# Mutating a nanobody against a bacterial toxin

The target, a bacterial toxin or one domain of it: MRNKRIEFNTEKNDWLKKERGISFEEVIRAIESEAGLLDDVQHSLHKHQHVFVINMRGYAYNVPYVEDEEKIFLKTAYPSRKAKKIYKLK

The starting nanobody, numbered sequentially along the chain: DVQLVESGGGLVQPGGSLRLSCAASGRTFSRRDMGWFRQAPGKAREFVVAIDEDGGTFDAVSLEGRFTISRDNAKNTVYLQINSLRPEDTAVYYCASSLEDDDGDPYAADGYAYWGQGTLVTVSS

Co-folded model of the target and the binder:
């Protein structure tokens, strides 16, 4: 469990709710839950970023984030095609 | 490494339909996500629709299901069917391809590594 606070852009959160039917609040609950956080990997293209891989209600998501000494900042959330196959999710 | 060539654009009337094609060169087409984006004059490029290697699709909600993507891995081709065309659909339409086995954001332009030159769709009465 990470001790840092998790933050996000509120306009991005509103956009995710409207356009993708998900929210960073749901994402955070999955990250902090016993079964929700599947993996935490370095971003392949943006090496200063990492990616949480999560299970949210049976669906797999990638959640790119950046981290400094004080906080974790969530950038976005989108379906993970790799994790769907690996973890046999929806 | 991958070249994408769109075709099928042209002048159509409102309410009409159009089918765009995107021929991909190179290996491993079947292991790539494919997407369609568009850019109207003076506006930012916007996401239209995408399809993953297994045929799962990702739609822009604002486009109200009027845009349908499909792929034919045997022909290394992706298609965009556009129905109920409106004047605001006037744009250059671009085909895009991810890296092989990539798991990037299918809705975002930066999830795609290769881009075609675009094909112009003009909708006018």
């Amino acid at each position: 469990m990470r001790n840092k606070r998790i933050e996000f852009n509120t306009e991005k959160n509103d956009w995710l709710k409207k356009e993708r039917g998900i929210s960073f609040e749901e994402v955070i609950r999955a990250i902090e839950s016993e079964a929700g956080l599947l993996d935490d990997v370095q971003h392949s293209l943006h090496k200063h970023q990492h990616v949480f891989v999560i299970n949210m209600r049976g669906y797999a998501y990638n959640v790119p984030y950046v981290e400094d000494e004080e906080k974790i900042f969530l950038k976005t959330a989108y379906p993970s095609r790799k994790a769907k196959k690996i973890y046999k999710l929806k | 490494d991958v070249q994408l060539v769109e075709s099928g654009g042209g002048l159509v009337q409102p309410g009409g339909s159009l089918r765009l094609s995107c021929a991909a060169s190179g290996r491993t087409f079947s292991r790539r996500d494919m997407g369609w984006f568009r850019q109207a004059p003076g506006k930012a490029r916007e996401f239209v629709v995408a399809i993953d290697e297994d045929g799962g699709t990702f739609d822009a909600v604002s486009l109200e299901g009027r845009f349908t993507i499909s792929r034919d891995n045997a022909k290394n081709t992706v298609y965009l069917q556009i129905n109920s065309l409106r004047p605001e659909d006037t744009a250059v339409y671009y085909c895009a391809s991810s890296l092989e086995d990539d798991d990037g954001d299918p809705y975002a332009a930066d999830g795609y590594a290769y881009w075609g030159q675009g094909t112009l769709v003009t909708v006018s009465s």

All structures and changes in binding described here were predicted, not measured.

## Round 1: G56F

G56F, in the binder's CDR2, made the modelled interaction weaker. Glycine had no lasting contact, whereas the new ring lay against target Y59. However, the pose shifted, and although binder D52 gained a salt bridge to target K84, those to K85 (from D54) and R81 (from D103) broke. The rearrangement probably cost more than it brought.

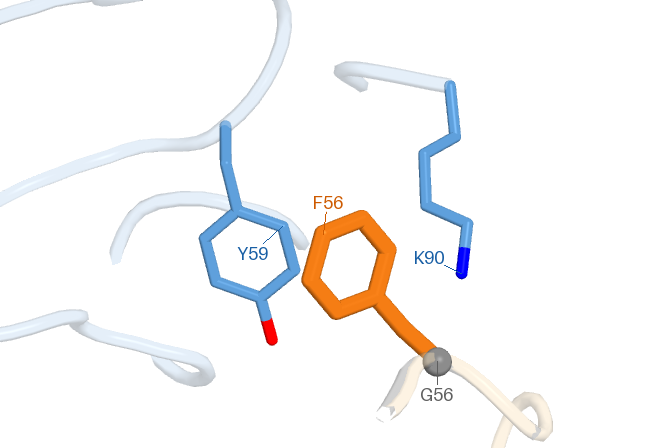
G56F near target Y59 and K90, with the old binder laid onto the new pose (old side chain gray, new one orange, target residues blue). Only one of the repeated predictions is pictured each time, with dashes for its possible hydrogen bonds; the text counts only contacts that most of the models share.

## Round 2: D52F

The predicted effect of D52F, also in CDR2, was strongly negative. The aspartate had rested against target R81, but the variant could not be placed reliably, so its contacts offered no explanation. The starting design remained the parent.

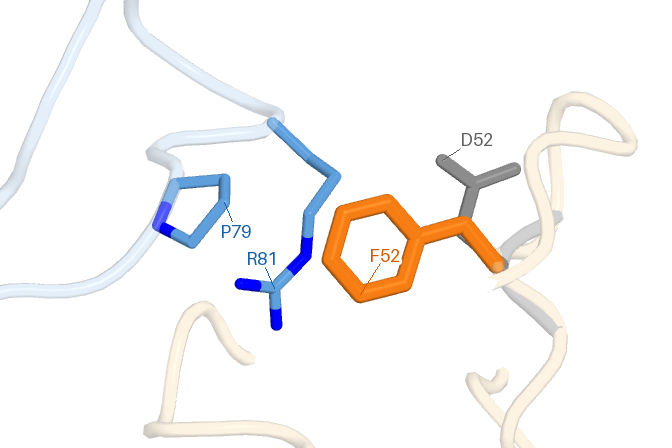
D52F near target P79 and R81, with the variant laid onto the parent's pose.

## Round 3: G104D and A113P

The CDR3 pair G104D and A113P was disfavored by the calculation. Binder residue 104 kept its backbone hydrogen bond to target R81, and residue 113 had no stable contact before or after. The contacts did not account for the decline, and the pair was dropped.

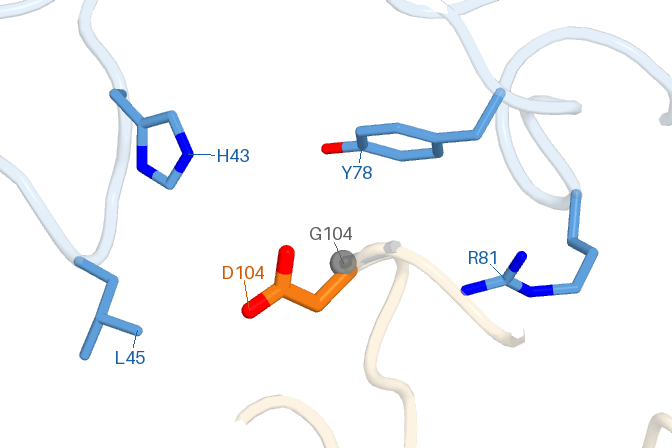
G104D with target H43, L45, Y78 and R81.

## Round 4: D105V

With D105V in CDR3, computed binding went down sharply. The aspartate had formed a salt bridge with target R20 and leaned on Y78. Valine cannot pair with arginine, which may explain why no dependable pose emerged.

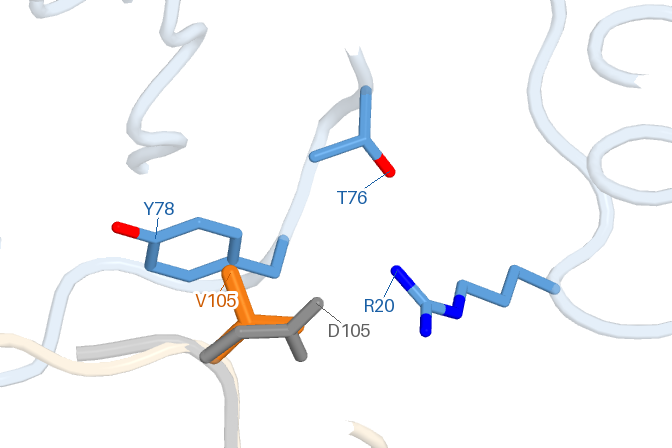
D105V near target R20, T76 and Y78, with the variant laid onto the parent's pose.

## Round 5: G56D

G56D was predicted to be beneficial. Where glycine had offered nothing, aspartate formed a salt bridge with target K84, and binder D52 and D54 paired with that lysine too. An acidic cluster in CDR2 apparently suited this positively charged helix. The variant became the parent.

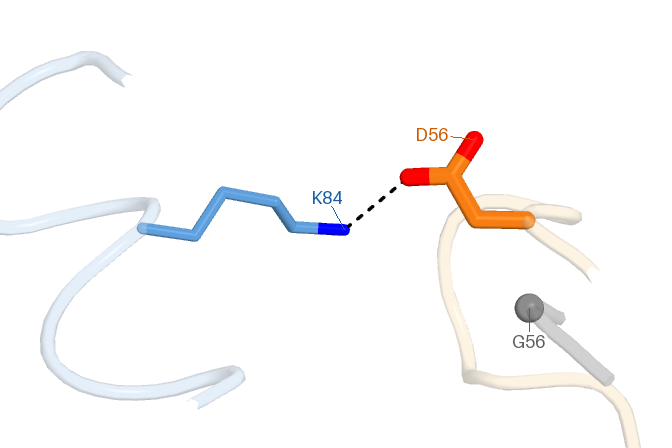
G56D with target K84.

## Round 6: D33E and D103L

Combining D33E in CDR1 with D103L in CDR3 made the modelled interaction much weaker. Both aspartates had formed salt bridges with target R81, and D103 had also hydrogen-bonded to N62, S80 and the backbone of R81 and K82. The variant had no trustworthy pose. Leucine cannot supply those side-chain bonds, making it a likely culprit, but neither mutation was tested alone.

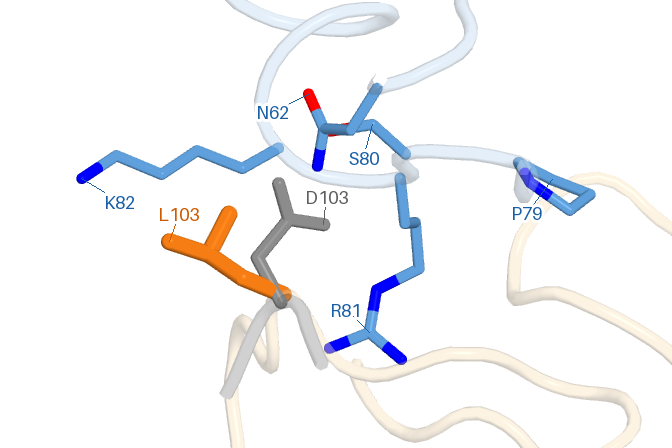
D103L with target N62, P79, S80, R81 and K82.

## Round 7: Y107W

Computed binding fell with Y107W in CDR3. Tryptophan kept the tyrosine's contacts with target R20 and P79 and also reached Y78, but binder D52 and D54 lost their salt bridges to K84. The larger ring may have gained local contact at the expense of CDR2's fit.

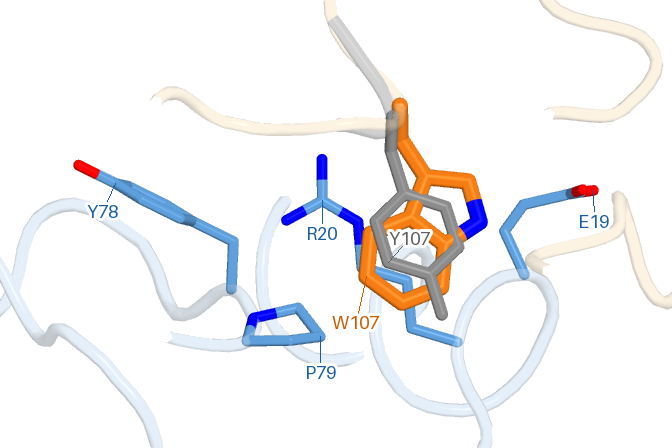
Y107W with target E19, R20, Y78 and P79.

## Round 8: D102N and Y107V

Together, D102N and Y107V in CDR3 were predicted to be deleterious. Binder residue 102 traded a glancing contact with target R81 for a hydrogen bond to S44, while valine only brushed R20 and left P79. New contacts with target L45 and H46 apparently did not offset this, or the CDR2 salt bridges lost at K84 and K85.

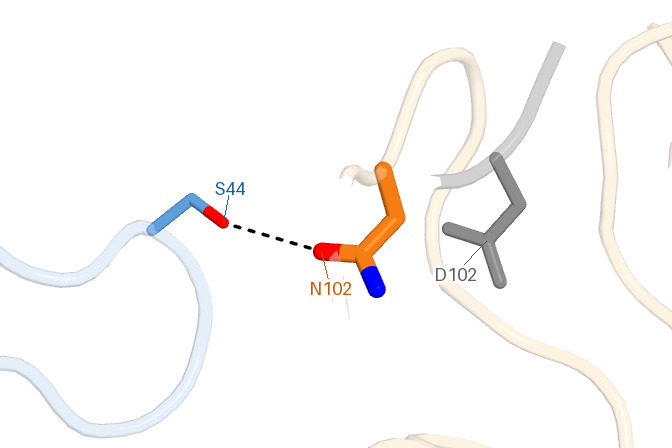
D102N with target S44.

## Round 9: D56Q

The calculation strongly disfavored D56Q. The salt bridge to target K84 gave way to faint contact with Y59 and K84, and binder D103 lost its salt bridge to R81. Glutamine seemed to surrender the charge without offering enough packing in return. The G56D design stayed the parent.

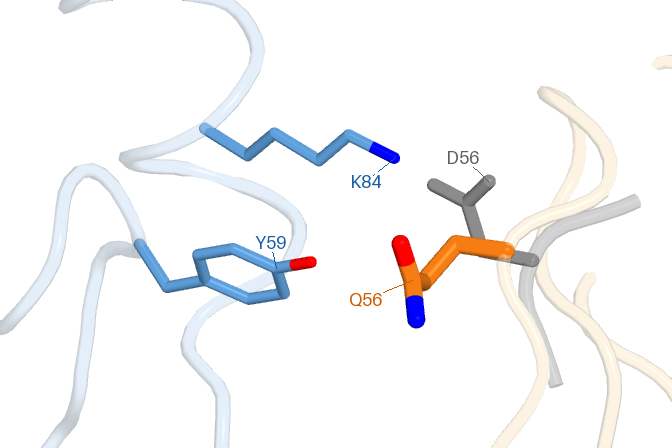
D56Q with target Y59 and K84.

## Round 10: D52F

D52F, now made alongside D56, had a positive predicted effect and was carried forward. The aspartate had touched target R81 and paired with K84. Phenylalanine gave up that salt bridge but nestled against Y59, P79 and R81, whose rings and long side chain suit an aromatic partner. Binder D56 also gained a hydrogen bond and packing with Y59.

Only G56D distinguished this background from that of round 2, so a mutation's predicted value can reverse with a single neighbor. Perhaps D56, by holding K84, freed position 52 for packing.

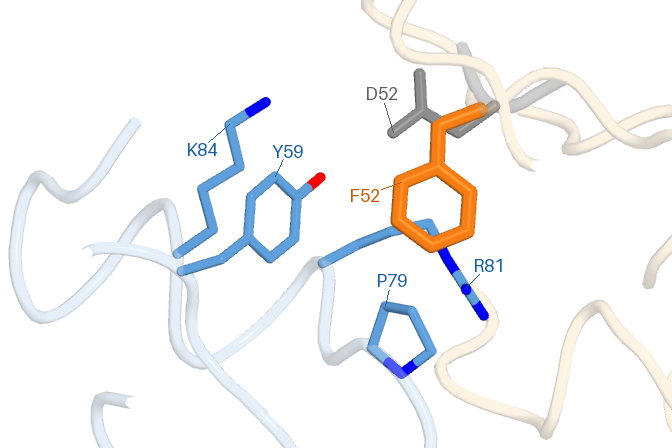
D52F with target Y59, P79, R81 and K84.

## Round 11: D54S and G104L

The modelled interaction became far weaker with D54S in CDR2 and G104L in CDR3. Serine lost the salt bridge to target K84, and leucine exchanged glycine's backbone hydrogen bond to R81 for marginal contact with Y78 and P79. Binder D103 and P106 also lost contacts. Either mutation, or both, could have been responsible.

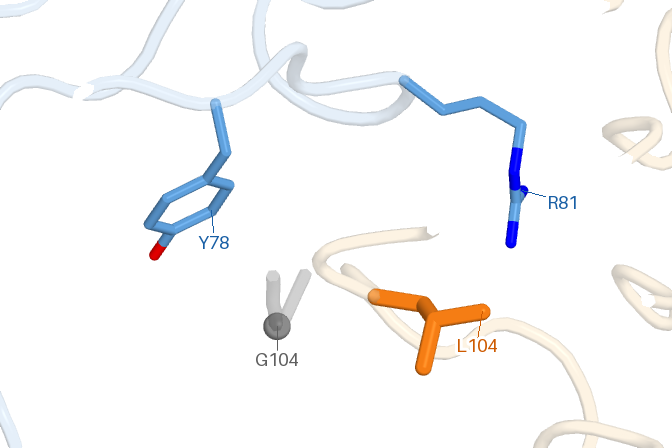
G104L with target Y78 and R81.

## Round 12: D56Q and Y107F

D56Q paired with Y107F sent computed binding steeply down. Glutamine still lay against target Y59 but lost the hydrogen bond to it and the salt bridge to K84. Phenylalanine preserved the tyrosine's packing with R20 and P79. Round 9 made D56Q the likelier cause, without clearing Y107F.

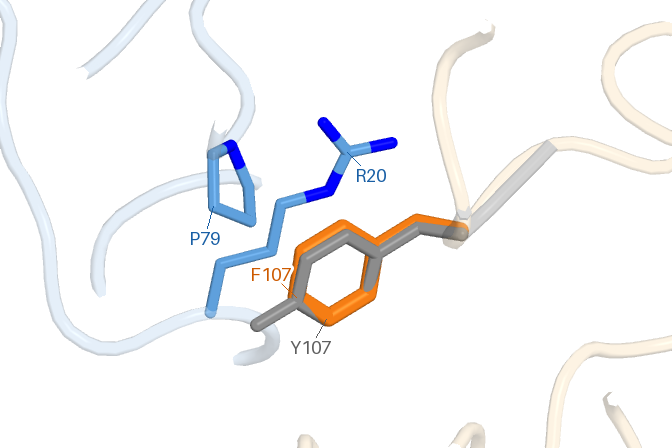
Y107F with target R20 and P79.

## Round 13: D105E

D105E was predicted to be highly deleterious. The longer acid left target R20 for a salt bridge with K12 and hydrogen bonds to T76 and Y78. Meanwhile, binder F52 and D56 lost their hold on Y59. Position 105 evidently needed the right reach as well as the right charge.

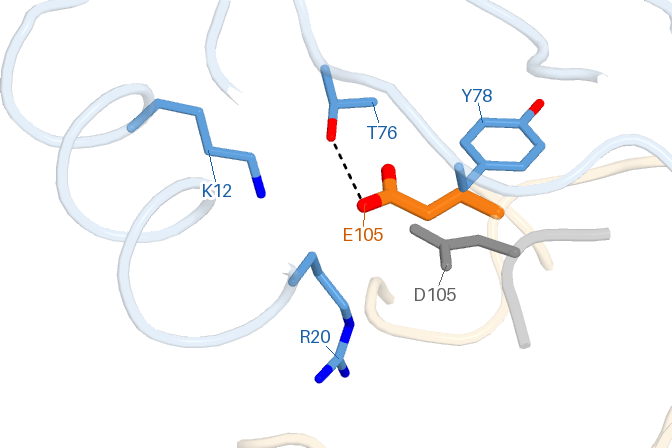
D105E with target K12, R20, T76 and Y78.

## Round 14: F52Y

F52Y had a large negative predicted effect. Tyrosine hydrogen-bonded to the backbone of target P79 and still rested against P79 and R81, but both it and binder D56 lost their packing with Y59. Accommodating the hydroxyl may have drawn the ring away from that partner.

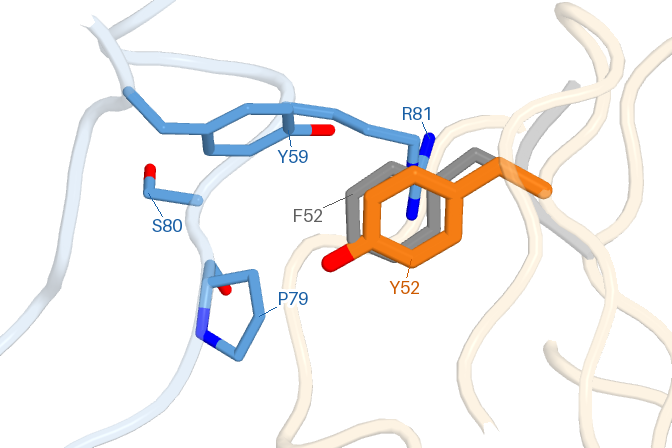
F52Y with target Y59, P79, S80 and R81.

## Round 15: D103E

D103E was predicted to be about neutral, and the parent was retained. Glutamate lost the hydrogen bond to target N62 but kept those to S80 and the backbone of R81 and K82. This site seemed to tolerate extra length as long as a carboxylate still met the backbone.

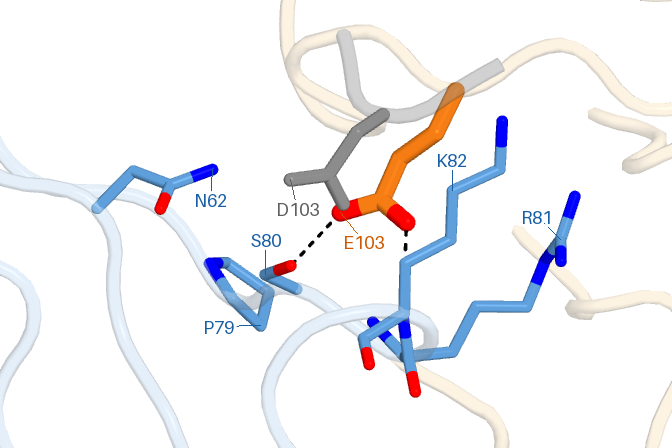
D103E with target N62, P79, S80, R81 and K82.

## Round 16: E53L and D105L

E53L in CDR2 together with D105L was heavily disfavored by the calculation. Leucines replaced the acids that had paired with target K85 and R20, and the binder's placement became uncertain. The result echoed D105V, although the share due to E53L was unknown.

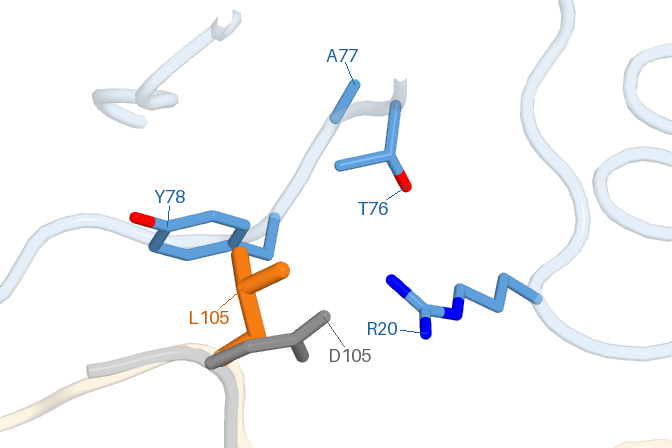
D105L near target R20, T76, A77 and Y78, with the variant laid onto the parent's pose.

## Round 17: F52I and Y107N

Computed binding dropped markedly with F52I and Y107N. Isoleucine kept contact with target R81 but not Y59 or P79, and asparagine merely grazed R20. Both rings had covered P79, and the smaller replacements probably left too little packing, though their separate effects were unresolved.

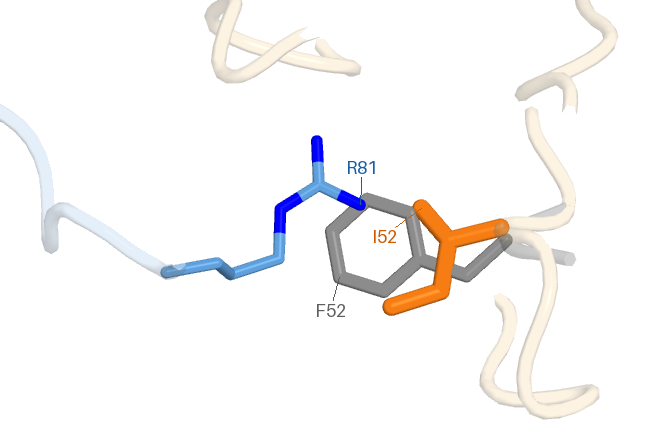
F52I with target R81, the old binder laid onto the new pose.

## Round 18: D56F and G104R

With D56F and G104R, the modelled interaction got stronger, and the pair entered the parent. Phenylalanine lay against target Y59 and P79, giving up the aspartate's bonds to Y59 and K84. Binder D54 also left K84 and took over hydrogen bonding to Y59. Arginine lost glycine's backbone bond to R81 and only skimmed Y78.

Unlike in round 1, F56 had F52 beside it, so the rings may have formed a shared hydrophobic patch. The gain could not be assigned to either mutation alone.

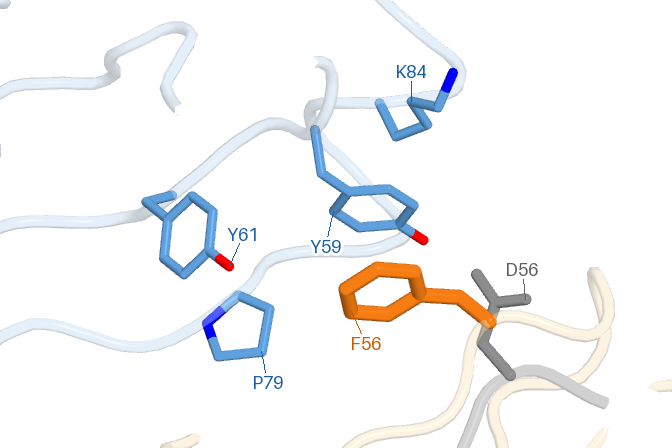
D56F with target Y59, Y61, P79 and K84.

## Round 19: D33T and G111A

D33T in CDR1 and G111A in CDR3 raised computed binding and were kept. Threonine gave up the aspartate's salt bridge and packing with target R81, while residue 111 had no persistent contact in either form. Binder D54 picked up a salt bridge to R81, and F52 reached S80. Any benefit was probably indirect, perhaps through loop shape, and neither mutation was isolated.

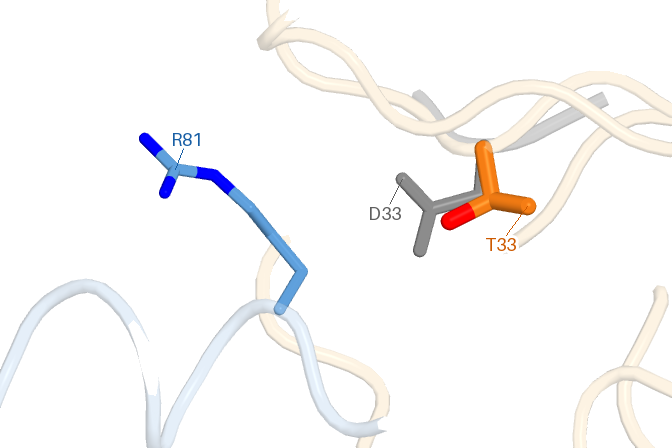
D33T with target R81.

## The resulting design

The best design carried D33T, D52F, G56F, G104R and G111A. Its interface was confidently modelled, and its predicted binding was far stronger than at the start.

Its sequence: DVQLVESGGGLVQPGGSLRLSCAASGRTFSRRTMGWFRQAPGKAREFVVAIFEDGFTFDAVSLEGRFTISRDNAKNTVYLQINSLRPEDTAVYYCASSLEDDDRDPYAADAYAYWGQGTLVTVSS

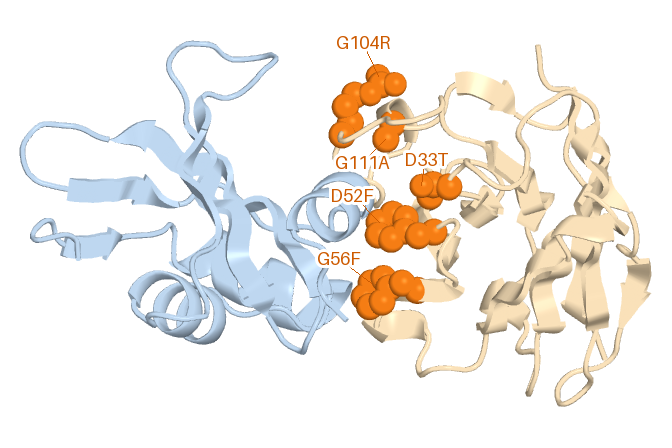
The whole final complex, with the target pale blue, the binder pale orange and side chains that differ from the start as orange spheres.

## What the target wants from a binder

The predictions favored an aromatic patch bordered by acids. Binder F52, F56 and F58 gathered around target P79, with F52 and F56 also covering Y59, while P106 and Y107 lay against Y78 and P79. Context mattered: F52 was favored only once D56 was present, and F56 only alongside F52 and R104. Tyrosine remained the preferred residue at 107.

Among the binder's acids, the calculations favored aspartate at 105 for target R20, and either aspartate or glutamate at 103 for the loop around S80. E53, D54 and D101 met target R81 and K85 in the final model, where framework V61 and S62 also contacted E19. Salt bridges to K84, and the one from binder position 33, proved replaceable.

The predictions argued against valine or glutamate at 105, glutamine at 56, tyrosine at 52 and tryptophan at 107. Paired mutations that stripped the acid from 53, 54 or 103, or the ring from 107, were also disfavored. New local contacts were often not enough when the other loop lost its hold on the target.